# Mutating a nanobody against a Bhargavaea DUF1934 protein

A tyrosine marked the site, set on a strand among leucine, valine and methionine side chains, with polar loops nearby. The target was a DUF1934 domain-containing protein from Bhargavaea, possibly just one of its domains. All structures and binding effects here were computed and await testing at the bench.

Target sequence: MNGGIQMNIPEEGRAVSIRLVTTVRQPGEKPFRNFIRAEGLLIEKAGRTYLSFEENGDGQEIRTMVRMGHEEGLIMRNGTVSMRLPLVPGEQREGRYGNGGVDLPLTVKTDSVRYEPGSAGRFSAAYDLLSGSETVGTYDVEFTYSEGKA

Starting nanobody: QVQLVESGGGSVQAGGSLRLSCAASGNILSFFYVGWFRQGPGKEREGVASIRNIDLNKYYTDSVKGRFTISQDNAKNTIYLQMNSLKPEDTAMYFCAGRLTPGIGWLKPEKYDYWGRGTQVTVSS

A model of the two together, with the target as the first chain:
């Protein structure tokens, strides 16, 4: 596995509007929240469900792919930065981050995932990221999607 | 050896706007954080805004949130600070900075490794 999104993932998904809310906490710092709205695809393939969307703006070109599951998940980003975060509750899994100049292994300590499927659905996860022994942050992410306008 | 060079400072009346630029001689994505700091007369250097390159999230100190916007153009290796609704208390020398190491601390100056020489911003009432 090269750690990136497979560019040959089929286009046969259903069009969705997507909202991503990210809360990032660092010890001794105020919490930070980030909000993203995008148009993308809800894709079902080989018994797995994905969201695919682009985060274009501020000179950034990133395609994000999220595998949404009830017991685990996976966040992948490719473009300006590359990222692969396996989200497996109760486990420390190896993730990766890269940007063309830096390539770092990460430890992903996942507390929880929750997936509420449907034509309007939600996937959320809570996890810690580390690089070696250094804390990067504590994350709460929430993806919501809708096949119709919300 | 990355060099950072700020530009765009100057004098402006309160309520005005300025855009600062920071040209980098190397790939700004090699930093784990990039940011803007400032130092007012008789004050300690303080963080203003930063981008963390692992997730491209942006962080702002409370006093500038809603008025200032940090951004970057990776193709030009340039970091920007758009400053709107300027106040006299924004008067300071503004510095662009880069941090190589991962970890916490969005705006802790002691963790940043590379610094520009600064550009002066003066806001008159």
């Amino acid at each position: 596995m090269n750690g990136g999104i497979q560019m040959n993932i089929p286009e046969e998904g259903r069009a969705v509007s997507i909202r991503l809310v990210t809360t990032v906490r660092q010890p001794g710092e105020k919490p930070f929240r980030n909000f993203i709205r995008a148009e993308g695809l809800l894709i079902e393939k080989a018994g797995r469900t994905y969201l695919s969307f682009e985060e274009n703006g501020d000179g950034q070109e990133i395609r994000t792919m999220v595998r949404m599951g009830h017991e685990e998940g996976l966040i992948m980003r490719n473009g300006t930065v590359s990222m692969r975060l396996p989200l497996v509750p109760g486990e420390q899994r190896e993730g990766r981050y890269g940007n063309g100049g830096v390539d770092l292994p990460l430890t992903v300590k996942t507390d929880s995932v929750r997936y509420e499927p449907g034509s309007a659905g939600r996937f959320s996860a809570a996890y810690d990221l580390l690089s070696g022994s250094e804390t990067v942050g504590t994350y709460d992410v929430e993806f919501t999607y809708s096949e119709g306008k919300a | 050896q990355v060099q950072l060079v700020e530009s765009g400072g100057g004098s402006v009346q309160a309520g005005g706007s300025l855009r600062l630029s920071c040209a980098a001689s190397g790939n700004i994505l090699s930093f784990f954080y990039v940011g803007w700091f400032r130092q007012g007369p008789g004050k300690e250097r303080e963080g203003v805004a930063s981008i963390r390159n692992i997730d491209l999230n942006k962080y702002y100190t409370d006093s500038v949130k809603g008025r200032f916007t940090i951004s970057q153009d990776n193709a030009k290796n340039t970091i920007y600070l758009q400053m709107n609704s300027l106040k006299p208390e924004d008067t300071a020398m503004y510095f662009c900075a880069g941090r190589l190491t991962p970890g916490i601390g969005w705006l802790k100056p002691e963790k940043y490794d590379y610094w520009g020489r600064g550009t002066q911003v003066t806001v008159s009432s």

Numbering ran sequentially along each chain, not by an antibody scheme. Mutated residues were always the binder's, and their contact partners the target's. Each variant was compared with the parent sequence, the best design up to that point.

## Variant 1: p.Arg52Glu + p.Asn53Asp + p.Leu56Ser + p.Asn57Glu

In CDR2, Arg52 hydrogen-bonded to target Tyr139 and the Val136 backbone, Asn53's backbone bonded to Tyr97, Leu56 lay against Gln60 and Val81, and Asn57 against Phe32. The set was predicted to be strongly deleterious. No reliable complex emerged, perhaps because acidic side chains suited these largely nonpolar strands poorly.

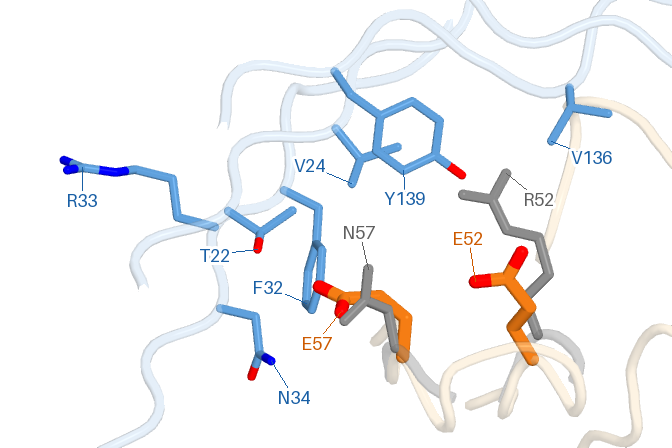
p.Arg52Glu and p.Asn57Glu laid onto the parent's pose near target Phe32, Val136 and Tyr139, with old side chains gray, new ones orange and target residues blue. The close-ups each come from a single predicted structure, whose polar contacts are dashed; the description keeps to bonds found in a majority of the models.

## Variant 2: p.Leu29Ile + p.Asp55Ala

Leu29 in CDR1 rested on target Asn99 and bonded to it through the backbone, while Asp55 hydrogen-bonded to Tyr139. The variant was far less likely to bind, by the model, and its placement was uncertain. Alanine could not keep that side-chain bond, though either mutation might have been responsible.

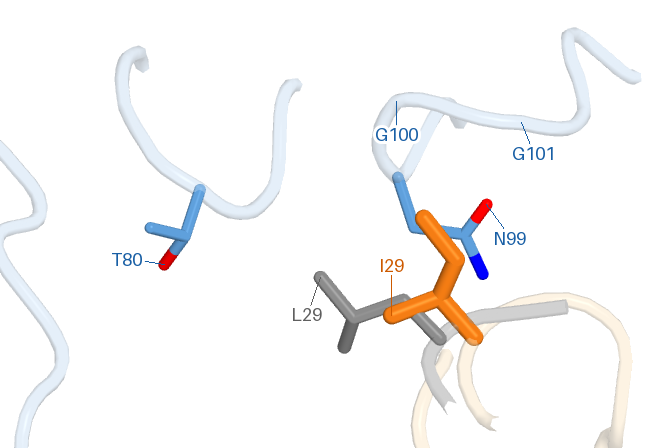
p.Leu29Ile near target Asn99 and Gly101.

## Variant 3: p.Pro102Gly + p.Gly103Asp

In CDR3, Pro102 sat against target Ser131, and Gly103 grazed Gln26 and Glu134 through Val136. Predicted binding was much weaker, with no dependable pose. Losing proline may have loosened the loop, and aspartate may have been repelled by target Glu134.

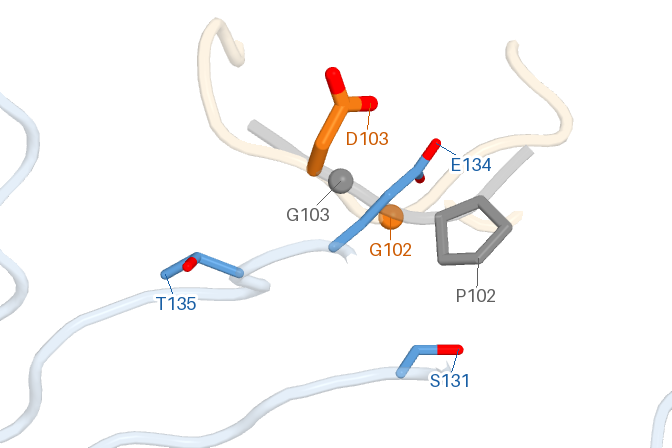
p.Gly103Asp and p.Pro102Gly beside target Ser131, Glu134 and Thr135.

## Variant 4: p.Asn27Gly + p.Gly105Leu

Asn27 skimmed target Asn99 and Gly101, and Gly105's backbone bonded to Gln26. The pair was predicted to be deleterious. Gly27 made no lasting contact and Leu105 only brushed Gln26. Binder Phe32 reached Tyr97, but Tyr33's bond to Gln26 and Asp62's salt bridge to Lys30 disappeared. A side chain at 105 may have displaced the loop.

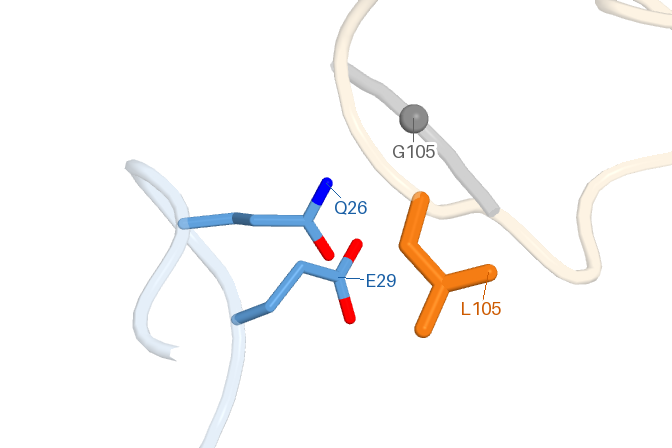
p.Gly105Leu near target Gln26 and Glu29.

## Variant 5: p.Leu56Arg + p.Pro102Gly

Leu56 contacted target Gln60 and Val81, and Pro102 met Ser131. The model made binding much less likely and could not settle on a complex. Proline loss was again a suspect, as was a positive charge near target Arg77.

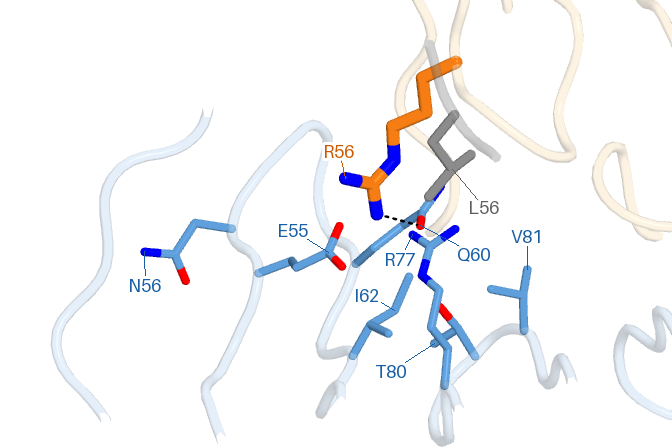
p.Leu56Arg near target Gln60, Arg77 and Val81.

## Variant 6: p.Ile54Glu + p.Leu56Gln + p.Ile104Ser + p.Gly105Asn

Ile54 nestled among target Tyr97, Leu106 and Val136, its backbone bonded to Tyr97, and Leu56 met Gln60 and Val81. Ile104 covered Gln26, Pro27 and Thr135, pairing backbones with the last, while Gly105 bonded to Gln26. The predicted effect was severely deleterious, leaving no trustworthy pose. Polar replacements probably sacrificed nonpolar burial in both loops.

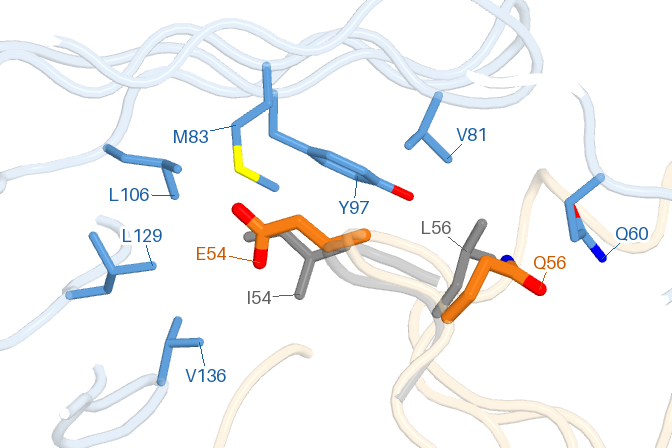
p.Ile54Glu and p.Leu56Gln laid onto the parent's pose near target Gln60, Val81, Tyr97 and Leu106.

## Variant 7: p.Ile54Trp + p.Ile104Thr

Ile54 occupied the hollow by target Tyr97, and Ile104 lay along Gln26, Pro27 and Thr135. This variant was predicted to bind far more weakly. No convincing arrangement was found; tryptophan may have been too bulky, or threonine too small and polar.

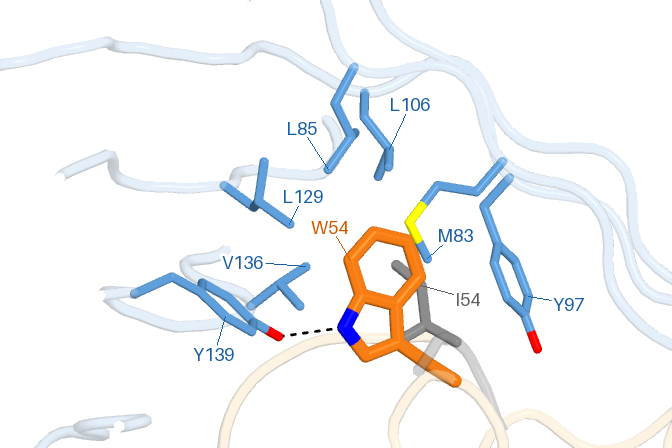
p.Ile54Trp among target Met83, Tyr97, Leu106 and Val136.

## Variant 8: p.Asn27Gly + p.Asn57Phe

Asn27 lightly touched target Asn99 and Gly101, while Asn57 leaned on Phe32 alone. Together the mutations were predicted to be strongly beneficial. Phe57 spread across target Thr22, Val24, Phe32 and Asn34, and Ile54 gained Met83. Since Gly27 held no stable contact, the ring's coverage of the strands was the likelier cause. This became the parent sequence.

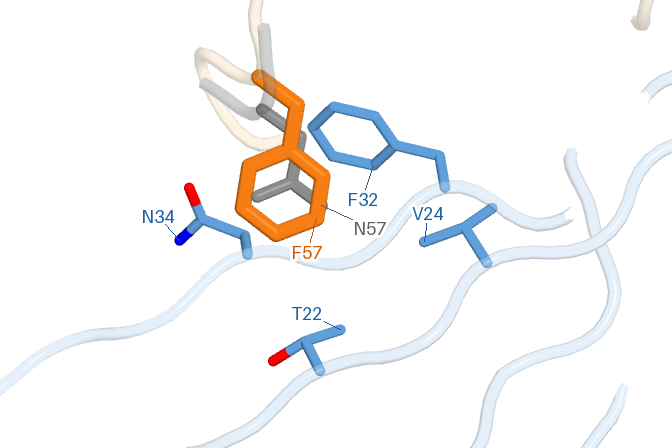
p.Asn57Phe against target Thr22, Val24, Phe32 and Asn34.

## Variant 9: p.Ile54Arg + p.Gly103Arg + p.Ile104Asn + p.Gly105Arg

Ile54 now contacted target Met83, Tyr97, Leu106 and Val136. Gly103 skirted Thr135 and its neighbours, Ile104 paired with Thr135, and Gly105 bonded to Gln26. Binding became far less likely, by the model, which gave no credible pose. Burying a charge at 54 and crowding CDR3 were both plausible costs.

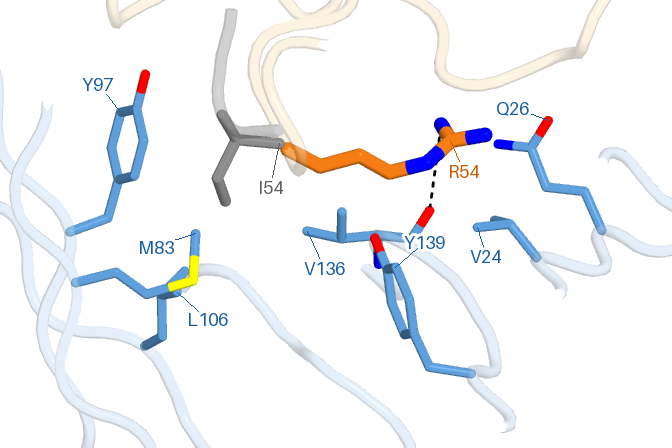
p.Ile54Arg among target Met83, Tyr97, Leu106 and Val136.

## Variant 10: p.Leu56Met + p.Lys108Thr

In this parent, Leu56 only grazed target Gln60 and Ile62, and Lys108 just reached Glu29. Weaker binding was predicted. Met56 settled against Gln60 and Val81, while Thr108 had no persistent partner. The contacts did not explain the decline, though a loose attraction to Glu29 may have been lost.

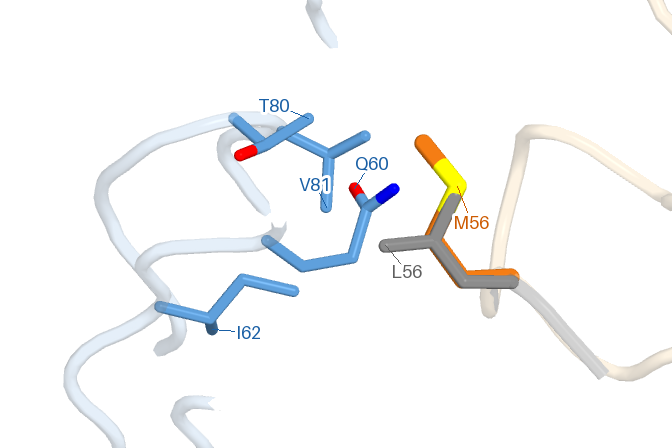
p.Leu56Met near target Gln60, Ile62 and Val81.

## Variant 11: p.Leu29Val + p.Phe32Leu + p.Ile54Ser + p.Lys108Ala

Leu29 engaged target Asn99, binder Phe32 lay on Leu104, Ile54 filled the hollow by Tyr97, and Lys108 brushed Glu29. The combination was predicted to be highly deleterious, and its position was unresolved. Serine probably left the hollow underfilled, although no mutation was tested alone.

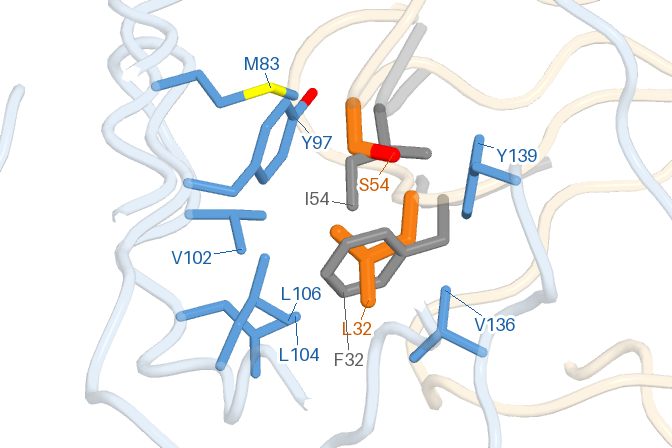
p.Ile54Ser and p.Phe32Leu near target Tyr97, Leu104 and Leu106.

## Variant 12: p.Phe32Ile + p.Asp55Ser

Binder Phe32 contacted target Leu104, and Asp55 bonded to Tyr139. The variant was less likely to bind, by the model. Ile32 met Tyr97 and Val102, and Ser55's backbone bonded to Arg77. Despite new contacts from binder Leu56, Tyr59 and Gln72, Arg52 and Ile54 let go of Val136, and Tyr33 of Gln26. Serine may have offered too little to replace the Tyr139 bond.

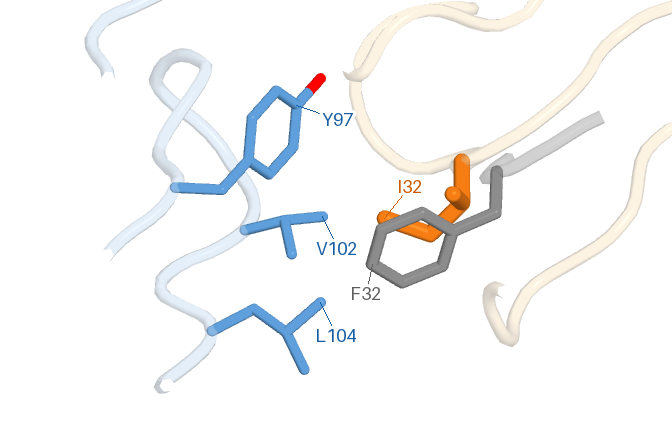
p.Phe32Ile near target Tyr97, Val102 and Leu104.

## Variant 13: p.Arg52Tyr + p.Leu56Met + p.Pro102Gly + p.Gly103Arg

Arg52 bonded to target Val136 and Tyr139, Leu56 skimmed Gln60 and Ile62, Pro102 met Ser131, and Gly103 lay loosely by Thr135. Much weaker binding was predicted. Tyr52 kept the bonds and added packing, Met56 reached Val81, and Arg103 paired backbones with Thr135. However, Gly102 lost Ser131, Ile54 lost Met83 and Leu106, and Asp62's salt bridge broke. The local gains apparently came with a shift out of the hollow.

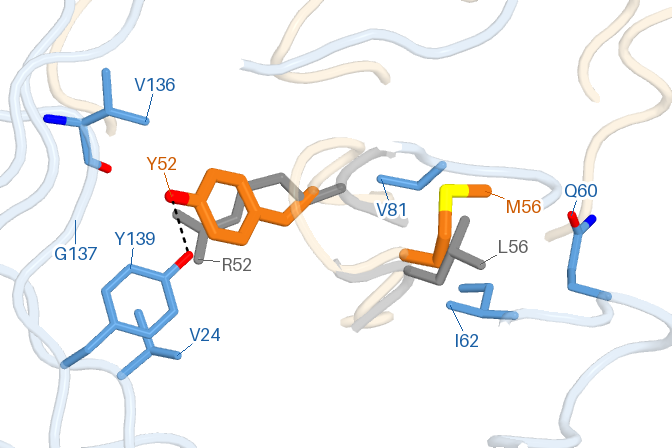
p.Arg52Tyr and p.Leu56Met near target Gln60, Val81, Val136 and Tyr139.

## Variant 14: p.Phe57Asn + p.Leu100Lys

Phe57 covered target Thr22, Val24, Phe32 and Asn34, whereas Leu100 had no regular partner. The model predicted a deleterious effect. Asn57 retained only Phe32, Lys100 found nothing steady, and Ile54 lost Met83, though Leu56 gained Thr80. This reversal supported the inference that the ring at 57 mattered.

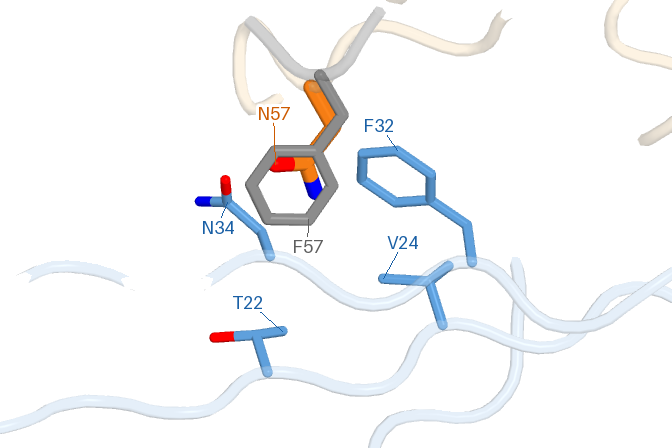
p.Phe57Asn beside target Thr22, Val24, Phe32 and Asn34.

## Variant 15: p.Leu29Ala + p.Arg52Met + p.Ile54Leu + p.Trp106Arg

Leu29 engaged target Asn99, Arg52 bonded to Val136 and Tyr139, and Ile54 filled the hollow. Trp106 bonded to Gln26 and lay against it, Glu29 and Phe32. The variant was predicted to bind more tightly.

Ala29 kept the backbone bond, Met52 rested on Val136, and Leu54 held Met83, Tyr97 and Leu106. Arg106 formed a salt bridge with Glu29 and bonded to the Lys30 backbone. Binder Tyr59 gained target Phe32, while Gly105 lost its Gln26 bond. Matching charge at the loop while keeping the hollow nonpolar may have helped, though credit could not be divided. This became the parent sequence.

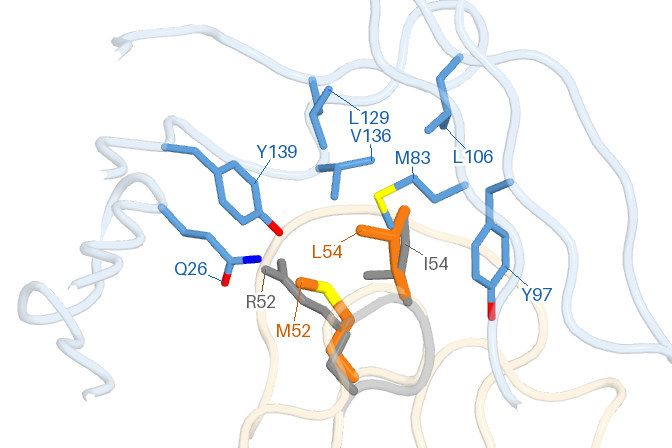
p.Ile54Leu and p.Arg52Met near target Met83, Tyr97, Leu106 and Val136.

## Variant 16: p.Gly105Asp + p.Leu107Phe

Gly105 lightly touched target Gln26 and Glu29, and Leu107 grazed Glu29. By the model, binding was less likely. Asp105 sat near Glu134, and Phe107 made no sustained contact. Asp55 gained packing with Tyr139, but Tyr33 and Ile104 lost Gln26, and Asp62 its salt bridge. Charge repulsion probably compounded the cost of a side chain at 105.

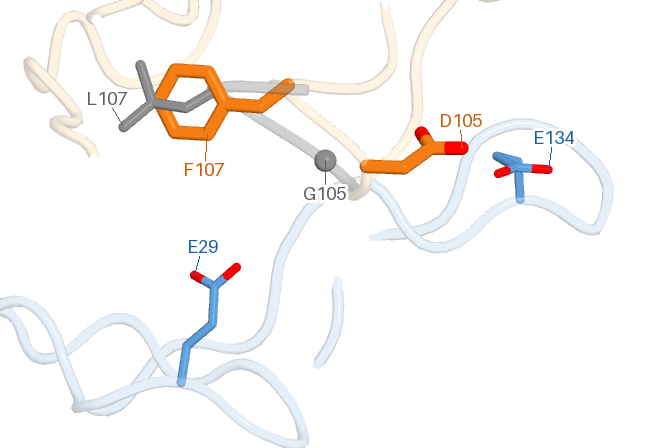
p.Gly105Asp and p.Leu107Phe near target Glu29 and Glu134.

## Variant 17: p.Asp55Tyr + p.Arg106Lys

Asp55 bonded to target Tyr139, while Arg106 held Glu29 and the Lys30 backbone. The pair was predicted to be strongly deleterious. Tyr55 lay against Met83 and Tyr139 and bonded to Tyr127; Lys106 kept the salt bridge but exchanged Lys30 for Gln26. Leu54 lost Leu106, Met52 lost Val136, and Tyr33 lost Gln26. Accommodating the hydroxyl may have shifted CDR2, but the lysine could also have contributed.

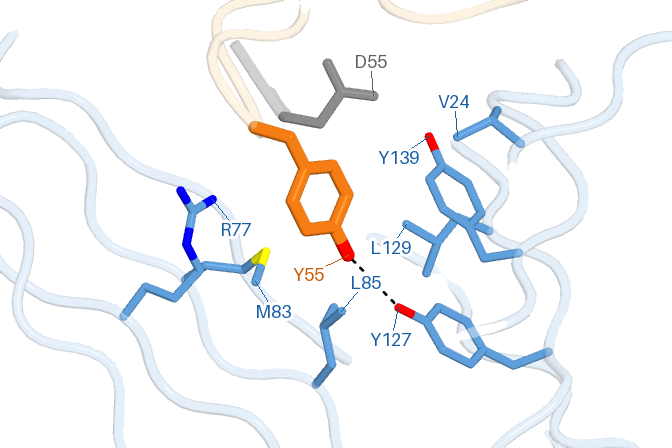
p.Asp55Tyr among target Met83, Tyr127 and Tyr139.

## Variant 18: p.Phe32Leu + p.Asp55Phe

Binder Phe32 now contacted target Tyr97, Val102 and Leu104, and Asp55 still bonded to Tyr139. Tighter binding was predicted. Leu32 kept Tyr97 and Val102, while Phe55 fitted among Met83, Leu85, Leu129 and Tyr139. Leu54 gained a backbone bond to Arg77 and Pro102 reached Val136, although Met52 lost Val136 and Tyr33 lost Gln26. A ring without a hydroxyl plausibly suited this greasy pocket, but its effect was not isolated. Both mutations were kept.

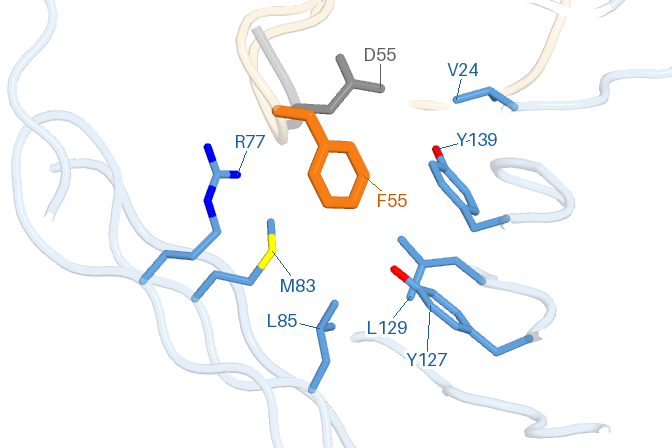
p.Asp55Phe among target Met83, Leu85, Leu129 and Tyr139.

## The final design

Variant 18 was the best overall, with a confidently modelled interface and predicted binding far tighter than the start's. It carried p.Asn27Gly + p.Leu29Ala + p.Phe32Leu + p.Arg52Met + p.Ile54Leu + p.Asp55Phe + p.Asn57Phe + p.Trp106Arg.

Final nanobody: QVQLVESGGGSVQAGGSLRLSCAASGGIASFLYVGWFRQGPGKEREGVASIMNLFLFKYYTDSVKGRFTISQDNAKNTIYLQMNSLKPEDTAMYFCAGRLTPGIGRLKPEKYDYWGRGTQVTVSS

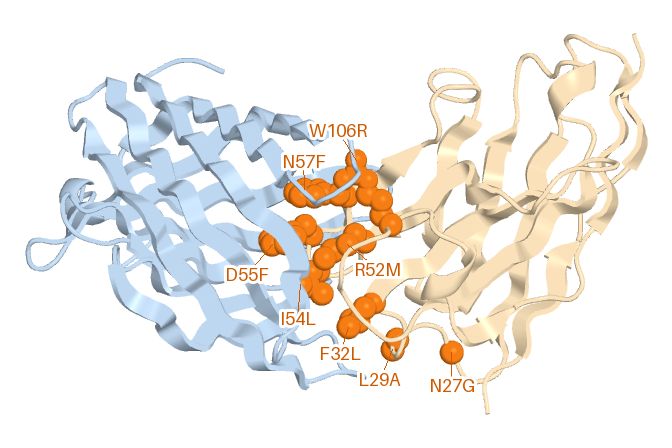
The final complex, with the target pale blue, the binder pale orange and side chains differing from the start as orange spheres.

## What this target wanted

The predictions favored a nonpolar CDR2 against the target's strands. That meant leucine or isoleucine at binder 54 by target Tyr97 and Leu106, phenylalanine at 55 between Met83 and Tyr139, and phenylalanine at 57 over Val24 and Phe32. In CDR1, binder Leu32 covered target Tyr97 and Val102.

Around this core, the predictions favored complementary charges: binder Arg106 with target Glu29, Lys58 with Asp58, and Asp62 with Lys30. Backbone bonds from binder 29 and 53 held target Asn99 and Tyr97, and CDR3 fared best retaining Pro102, Gly103, Ile104 and Gly105.

The changes to avoid, all seen only in combinations, were polar, charged or oversized residues at binder 54, small residues or tyrosine at 55, glycine at 102, polar residues at 104, and any of the tested side chains at 105, including an acid near target Glu134.